Q: The target is the transcriptional coactivator p15 (PC4) C-terminal domain-containing protein from candidate division MSBL1.

Target sequence: MADEDVLVSDEIRKDDQTVVRVQVKEFKGSYYFDIREWKDKGSYKGPTKKGVNIPLDRAFNIADVVSDVLEKAYEKMDEHVKEAQEEEMKKDLGSLKKKYGSHT

Starting minibinder: SALKSYIKAFSKFGYSPAETATLYLLAFLVAMGVSLDKAIDIAVRDVKNELGMELPMEEEELKKKLKESIEKGGKYAIPFRYLYKKIKKVLQ

In silico complex, binder last:
């Protein structure tokens, strides 16, 4: 077990026994960004080997990178939703303009 | 309708029909120049009352999460930005 201080932590539930923790840790005067699976139910409770640890000065853009990747996933989903979508959206927006135009 | 297609697509990313409809209407209202706070109020109210959709949480809780996500990051930030950009392009 490393001699690390957790400065901040948050988590997302993955399944019934597992959370993914996102942490900033301090170790020997340096700061690290950590994303890791943790077991919080069952016989074992604690961190797992499933994670990444990055020096914090290399991780400052991680939120932007995650955002960009997720946005591109929506763009890829749009390619499957059909090219004619633009004409249908124009019709939708025309109707919405009529309904909500007074709020502008 | 484009909204029906986005409901289907966004369900694969874990968004309910009500969440997707709310994001779609919210992105439209903001693109038309409605302030974020007012747009959230209108979108949540009308998805519930005009579209008759079941919200995934209490109305005021959803409004708070939408605002927090869009201003500070969270579940609704990325899909909001995606829809906003798409709508702006079509409105041009």

A: All structures and binding effects here are model predictions, with nothing measured.

Q: How does binder candidate Tyr24→Lys/Pro79→Tyr/Arg81→Tyr/Ile87→Phe rank against the starting sequence?

A: The original is predicted to bind more strongly and remains the parent sequence. Its Tyr24, in helix 2, hydrogen-bonds to target Asp92. In helix 5, Pro79 rests on target Tyr74, Arg81 grazes the surface, and Ile87 meets target Met89 and Leu93. The candidate has no reliable pose, leaving the cause unclear.

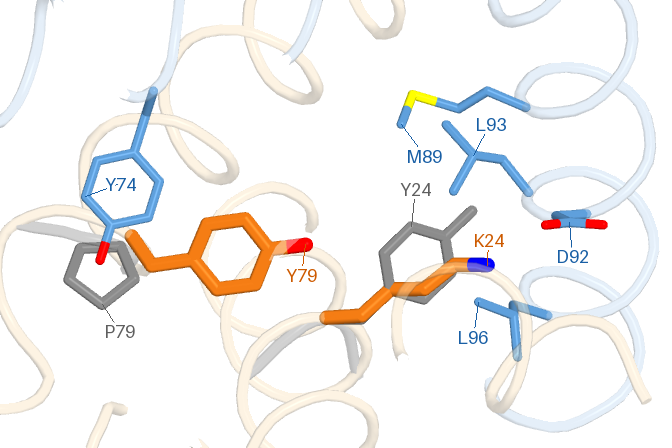
Tyr24→Lys/Pro79→Tyr, overlaid on the earlier pose near target Tyr74, Met89 and Asp92, with old side chains gray, new ones orange and target residues blue. Each close-up shows one of several predicted models, with close polar atoms joined by dashes; the text follows the consensus of the predictions, so the two can differ.

Q: Would Met32→Glu/Lys38→Ala strengthen binding?

A: No, predicted binding stays about the same, so the parent stands. In helix 2, Glu32 keeps methionine's contact with target Thr104 but loses Lys97. In helix 3, Ala38 gives up target His103. Those lost contacts seem dispensable here.

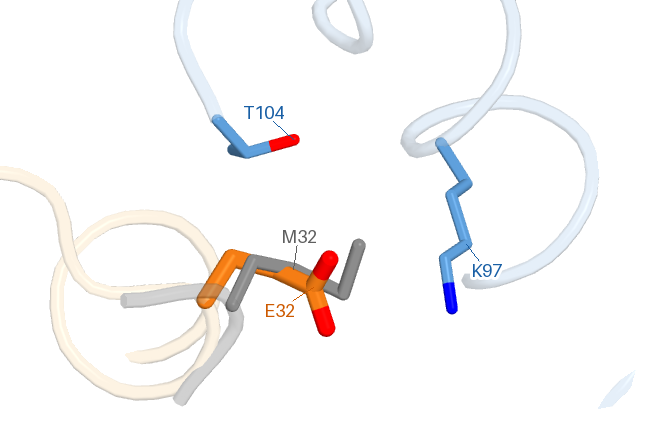
Met32→Glu beside target Lys97 and Thr104.

Q: Does Glu50→Asp/Tyr82→Ile/Lys86→Phe/Ile87→Pro improve binding, or is it a liability?

A: It improves predicted binding and becomes the parent sequence. Asp50, in helix 3, keeps the salt bridge to target Lys99. In helix 5, Ile82 still lies against target Tyr74, Glu75 and Asp78, without tyrosine's hydrogen bond. Phe86 trades a salt bridge to target Asp78 for broader packing across Lys82, Glu86, Met89 and Lys90, while Pro87 keeps target Leu93 but releases Met89. The added nonpolar coverage may help, though no substitution is isolated.

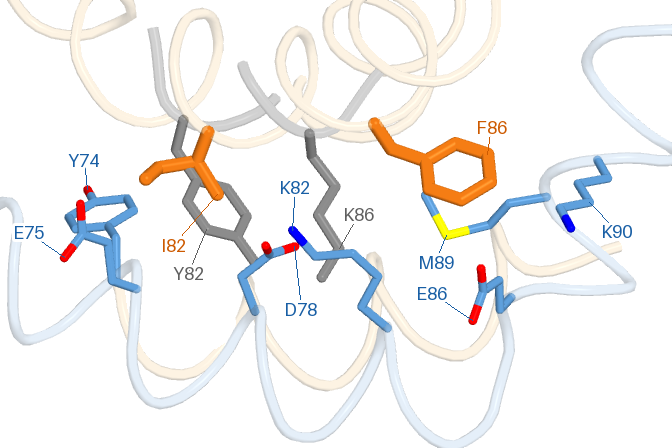
Tyr82→Ile/Lys86→Phe along target Tyr74, Asp78, Lys82 and Met89.

Q: Is Ile78→Val a gain, a loss or neutral?

A: A predicted loss, so isoleucine stays. From helix 5 it reaches target Leu70, Glu71 and Tyr74, whereas valine, one carbon smaller, meets only Ser67 and Leu70. Binder Tyr6 also loses its hydrogen bond to target Asp78. Reaching the tyrosine ring probably matters.

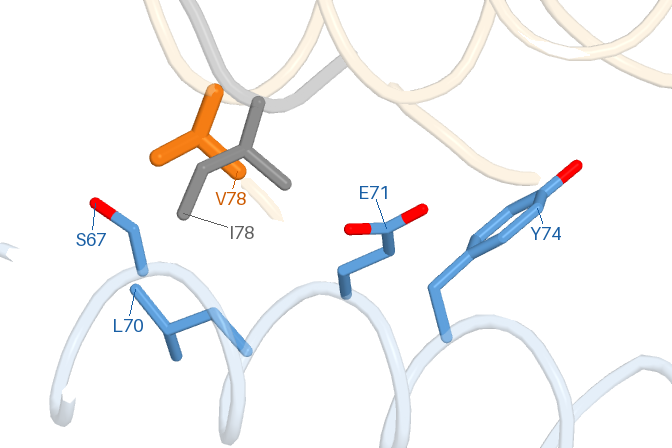
Ile78→Val near target Ser67, Leu70, Glu71 and Tyr74.

Q: Quick check on Val90→Ile: gain, loss or wash?

A: A loss in the model, and valine is kept. Both side chains touch target Leu93 from the end of helix 5, but binder Phe86 now loses target Lys82, and binder Leu91 loses target Lys97. The extra carbon may nudge its neighbours away.

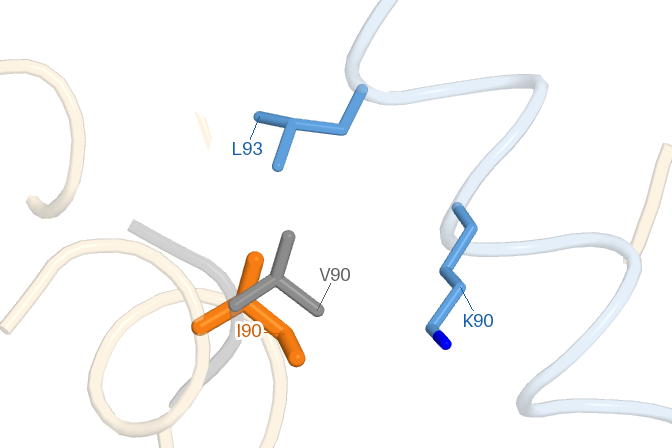
Val90→Ile beside target Lys90 and Leu93.

Q: What is expected of Ser5→Asn/Asp50→Asn?

A: Decline, so neither carries forward. Position 5, in helix 1, touches target Gln85 either way. Neutral Asn50 only brushes target Lys99, where aspartate forms a salt bridge. Losing that charge pair is plausibly costly, but the two effects cannot be separated.

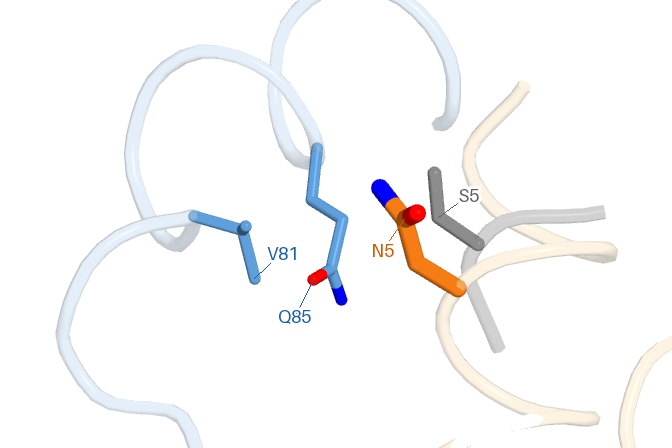
Ser5→Asn near target Val81 and Gln85.

Q: Which binds more strongly, Tyr15→Arg/Leu25→Val or the parent sequence?

A: The parent, by a wide predicted margin, so it stays. Its loop residue Tyr15 both leans on and hydrogen-bonds to target Tyr74, while Leu25 in helix 2 meets target Leu96 and Tyr100. The candidate cannot be placed confidently; removing a ring and shortening a hydrophobic side chain could each contribute.

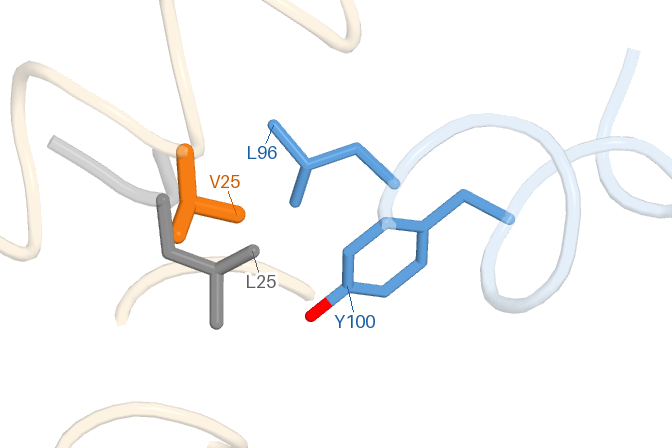
Leu25→Val beside target Leu96 and Tyr100.

Q: If the binder carried Phe10→Met/Phe13→Tyr/Ile42→Leu/Phe86→Leu, would binding get stronger?

A: No, it is predicted to weaken sharply, and the parent is retained. Phe10 and Phe13 in helix 1 cover target Tyr74 and Met77, Ile42 in helix 3 meets target Tyr100 and His103, and Phe86 lies over target Met89. These conservative-looking swaps disturb several patches at once, and no trustworthy pose emerges to assign blame.

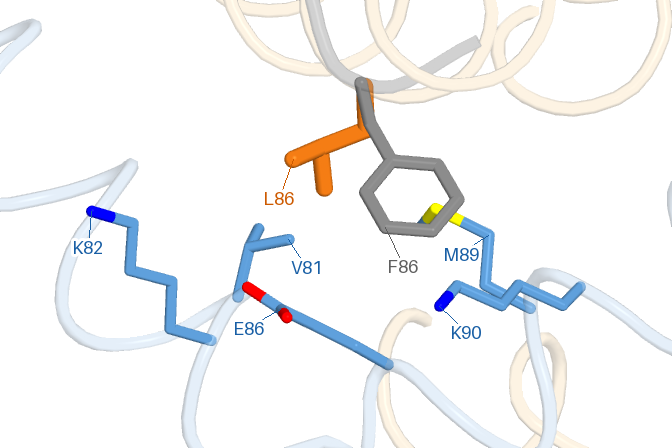
Phe86→Leu among target Lys82, Glu86, Met89 and Lys90.

Q: Is Phe13→Trp a help or a liability?

A: It improves predicted binding and joins the parent sequence. Tryptophan touches the same target residues, Ala73, Tyr74 and Met77. Its larger ring may cover them more fully, though the contacts alone do not explain the gain.

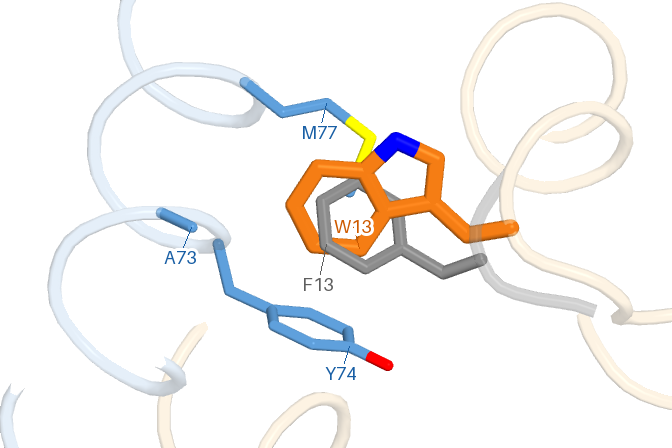
Phe13→Trp against target Ala73, Tyr74 and Met77.

Q: How would you label Met32→Ala/Leu91→Phe: gain, loss or neutral?

A: A large predicted loss, so both are dropped. In this parent, Met32 spans target Leu93, Leu96, Lys97, Tyr100 and Thr104, and Leu91 in helix 5 meets target Leu93 and Lys97. No dependable pose results. Alanine may leave a gap, or phenylalanine may crowd the same patch; glutamate's earlier tolerance at 32 cautions against blaming methionine's removal alone.

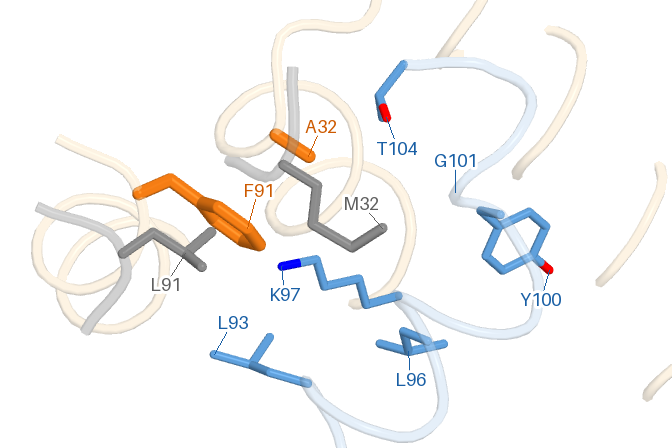
Met32→Ala/Leu91→Phe around target Leu93, Leu96, Lys97 and Tyr100.

Q: And Phe10→Leu/Trp13→Phe: gain, loss or wash?

A: A large predicted gain, making this the parent sequence. Phe13 keeps tryptophan's partners. Leu10 reaches target Tyr74 and Met77, where Phe10 was touching only Met77, and binder Tyr6 now meets Met77 too. Reverting position 13 alone would restore a lower-ranked design, so the credit points to leucine, which may let helix 1 settle more snugly.

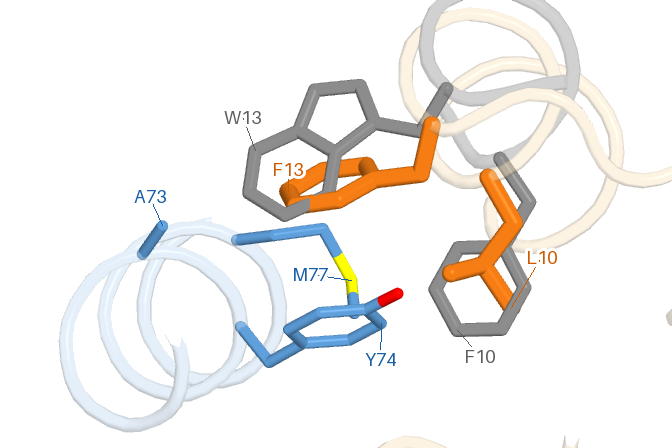
Phe10→Leu/Trp13→Phe against target Ala73, Tyr74 and Met77.

Q: What verdict describes the predicted effect of Ile82→Ser?

A: Decline, and a steep one, so isoleucine stays. Serine hydrogen-bonds to target Asp78 and still touches Tyr74, but gives up packing against Glu75 and Asp78. Binder Tyr15 also loses target Tyr74. A hydrogen bond apparently cannot replace bulk here.

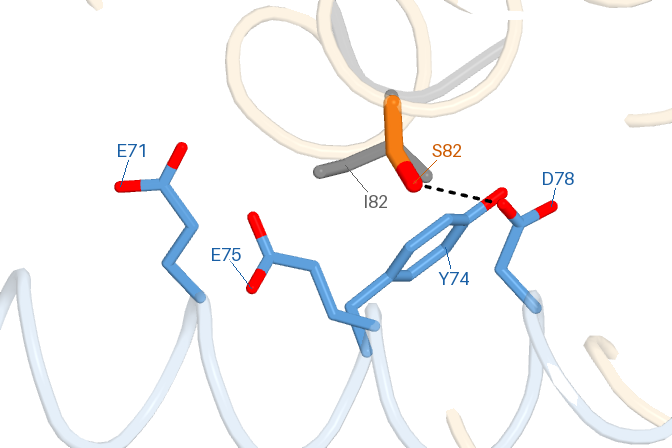
Ile82→Ser near target Tyr74, Glu75 and Asp78.

Q: Where does Phe13→Thr rank against the parent sequence?

A: Far below it in predicted binding, so the parent holds. Threonine adds a hydrogen bond to target Tyr74 but loses Ala73, and binder Tyr6, Ala9 and Leu10 all lose target Met77. The large ring seems to help seat the whole helix.

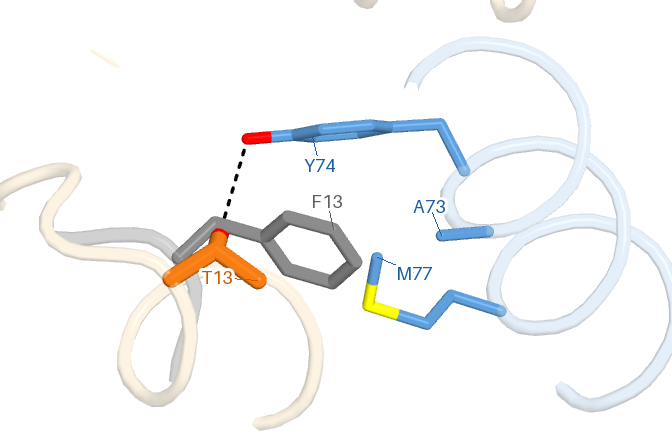
Phe13→Thr beside target Ala73, Tyr74 and Met77.

Q: Would binding strengthen with Phe13→His/Val90→His?

A: No, the model has it weakening greatly, and neither is adopted. Polar rings replace the nonpolar groups facing target Ala73, Tyr74 and Met77 at one site and Leu93 at the other. Either could be a poor match, but the pose is too uncertain to say which.

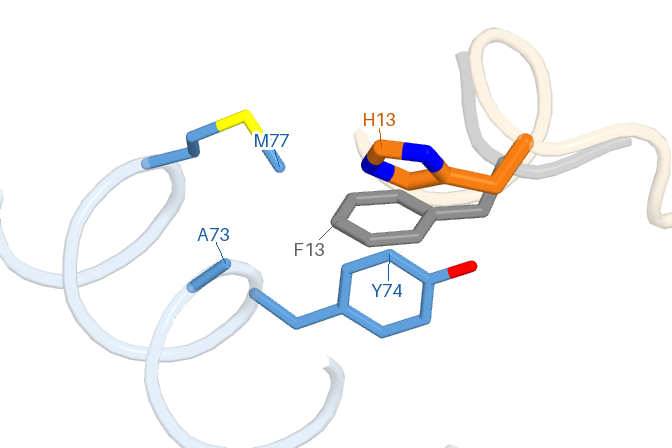
Phe13→His near target Ala73, Tyr74 and Met77.

Q: Does Tyr6→Phe help binding or hurt it?

A: It is a major predicted liability, so tyrosine remains. Tyr6, in helix 1, hydrogen-bonds to target Asp78 and sits against Met77, Val81 and Met89. Without the hydroxyl, the ring meets only target Gln85 and Met89, and binder Ala9 and Leu10 lose target Met77. That hydrogen bond probably holds the ring in place.

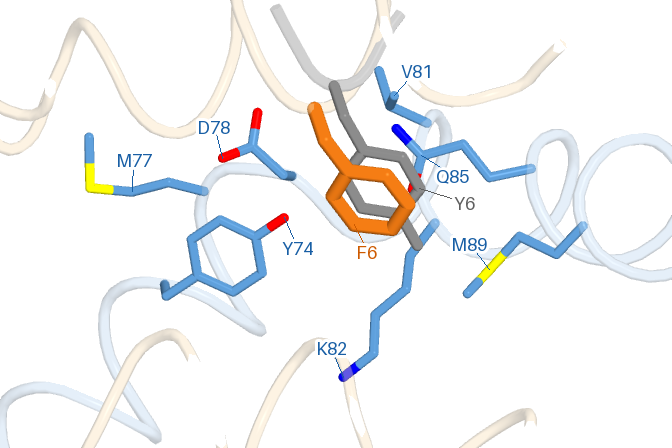
Tyr6→Phe among target Met77, Asp78, Val81, Gln85 and Met89.

Q: Does Phe86→Arg count as gain, loss or neutral?

A: A large loss in the predictions, so phenylalanine is kept. Arginine retains only target Met89, losing Lys82, Glu86 and Lys90, and binder Ser1 loses its hydrogen bonds to target Glu88 and Asp92. A ring probably lies well on the hydrocarbon stems of those charged side chains, whereas a positive group may be repelled by the lysines.

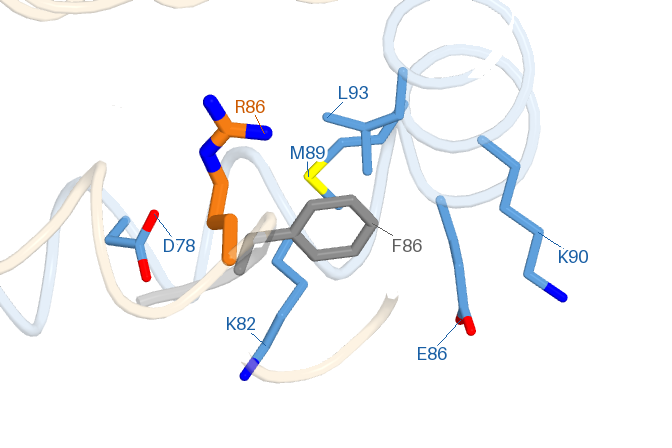
Phe86→Arg among target Lys82, Glu86, Met89 and Lys90.

Q: Quick check on Phe13→Leu: gain, loss or wash?

A: A heavy predicted loss, leaving the parent unchanged. Leucine keeps target Tyr74 but misses Ala73 and Met77. Being hydrophobic seems insufficient without the reach of a broad ring.

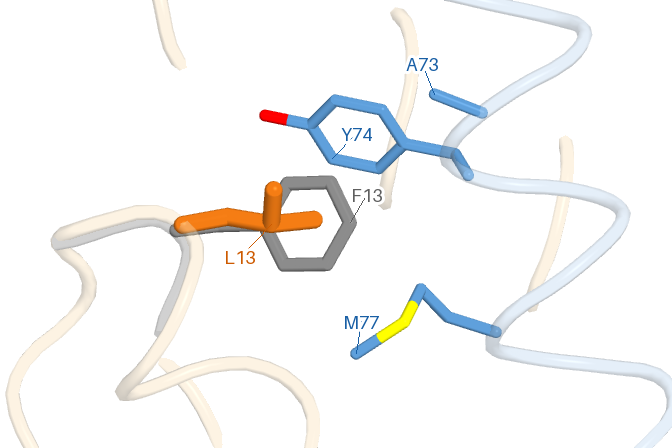
Phe13→Leu beside target Ala73, Tyr74 and Met77.

Q: Which design ranks highest overall?

A: The one carrying Phe10→Leu/Glu50→Asp/Tyr82→Ile/Lys86→Phe/Ile87→Pro. It has a confidently modelled interface and is predicted to bind far better than the start.

Final sequence: SALKSYIKALSKFGYSPAETATLYLLAFLVAMGVSLDKAIDIAVRDVKNDLGMELPMEEEELKKKLKESIEKGGKYAIPFRILYKFPKKVLQ

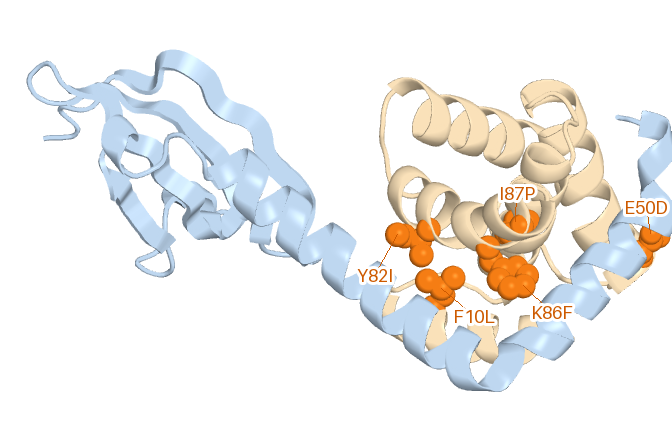
The final complex, with the target pale blue, the binder pale orange and side chains that differ from the start as orange spheres.

Q: What does this target want from a binder?

A: The predictions favor close nonpolar coverage along its helical surface. Around target Tyr74 and Met77, that means leucine at binder position 10, a large nonpolar aromatic at 13, and isoleucines at 78 and 82. Further along, they favor binder Phe86 over target Met89 and compact Val90 against target Leu93. Binder Leu25, Met32 and Leu91 cover the stretch from target Leu93 to Tyr100, though none is changed alone.

Among polar contacts, the hydrogen bond from binder Tyr6 to target Asp78 has the clearest support. Binder Tyr15 against target Tyr74 and an acid at binder position 50 facing target Lys99 also look worth keeping, on less direct evidence. The predictions disfavor shrinking binder positions 13, 78 or 82, enlarging 90, putting arginine at 86, or giving up broad packing for a hydrogen bond from a small side chain.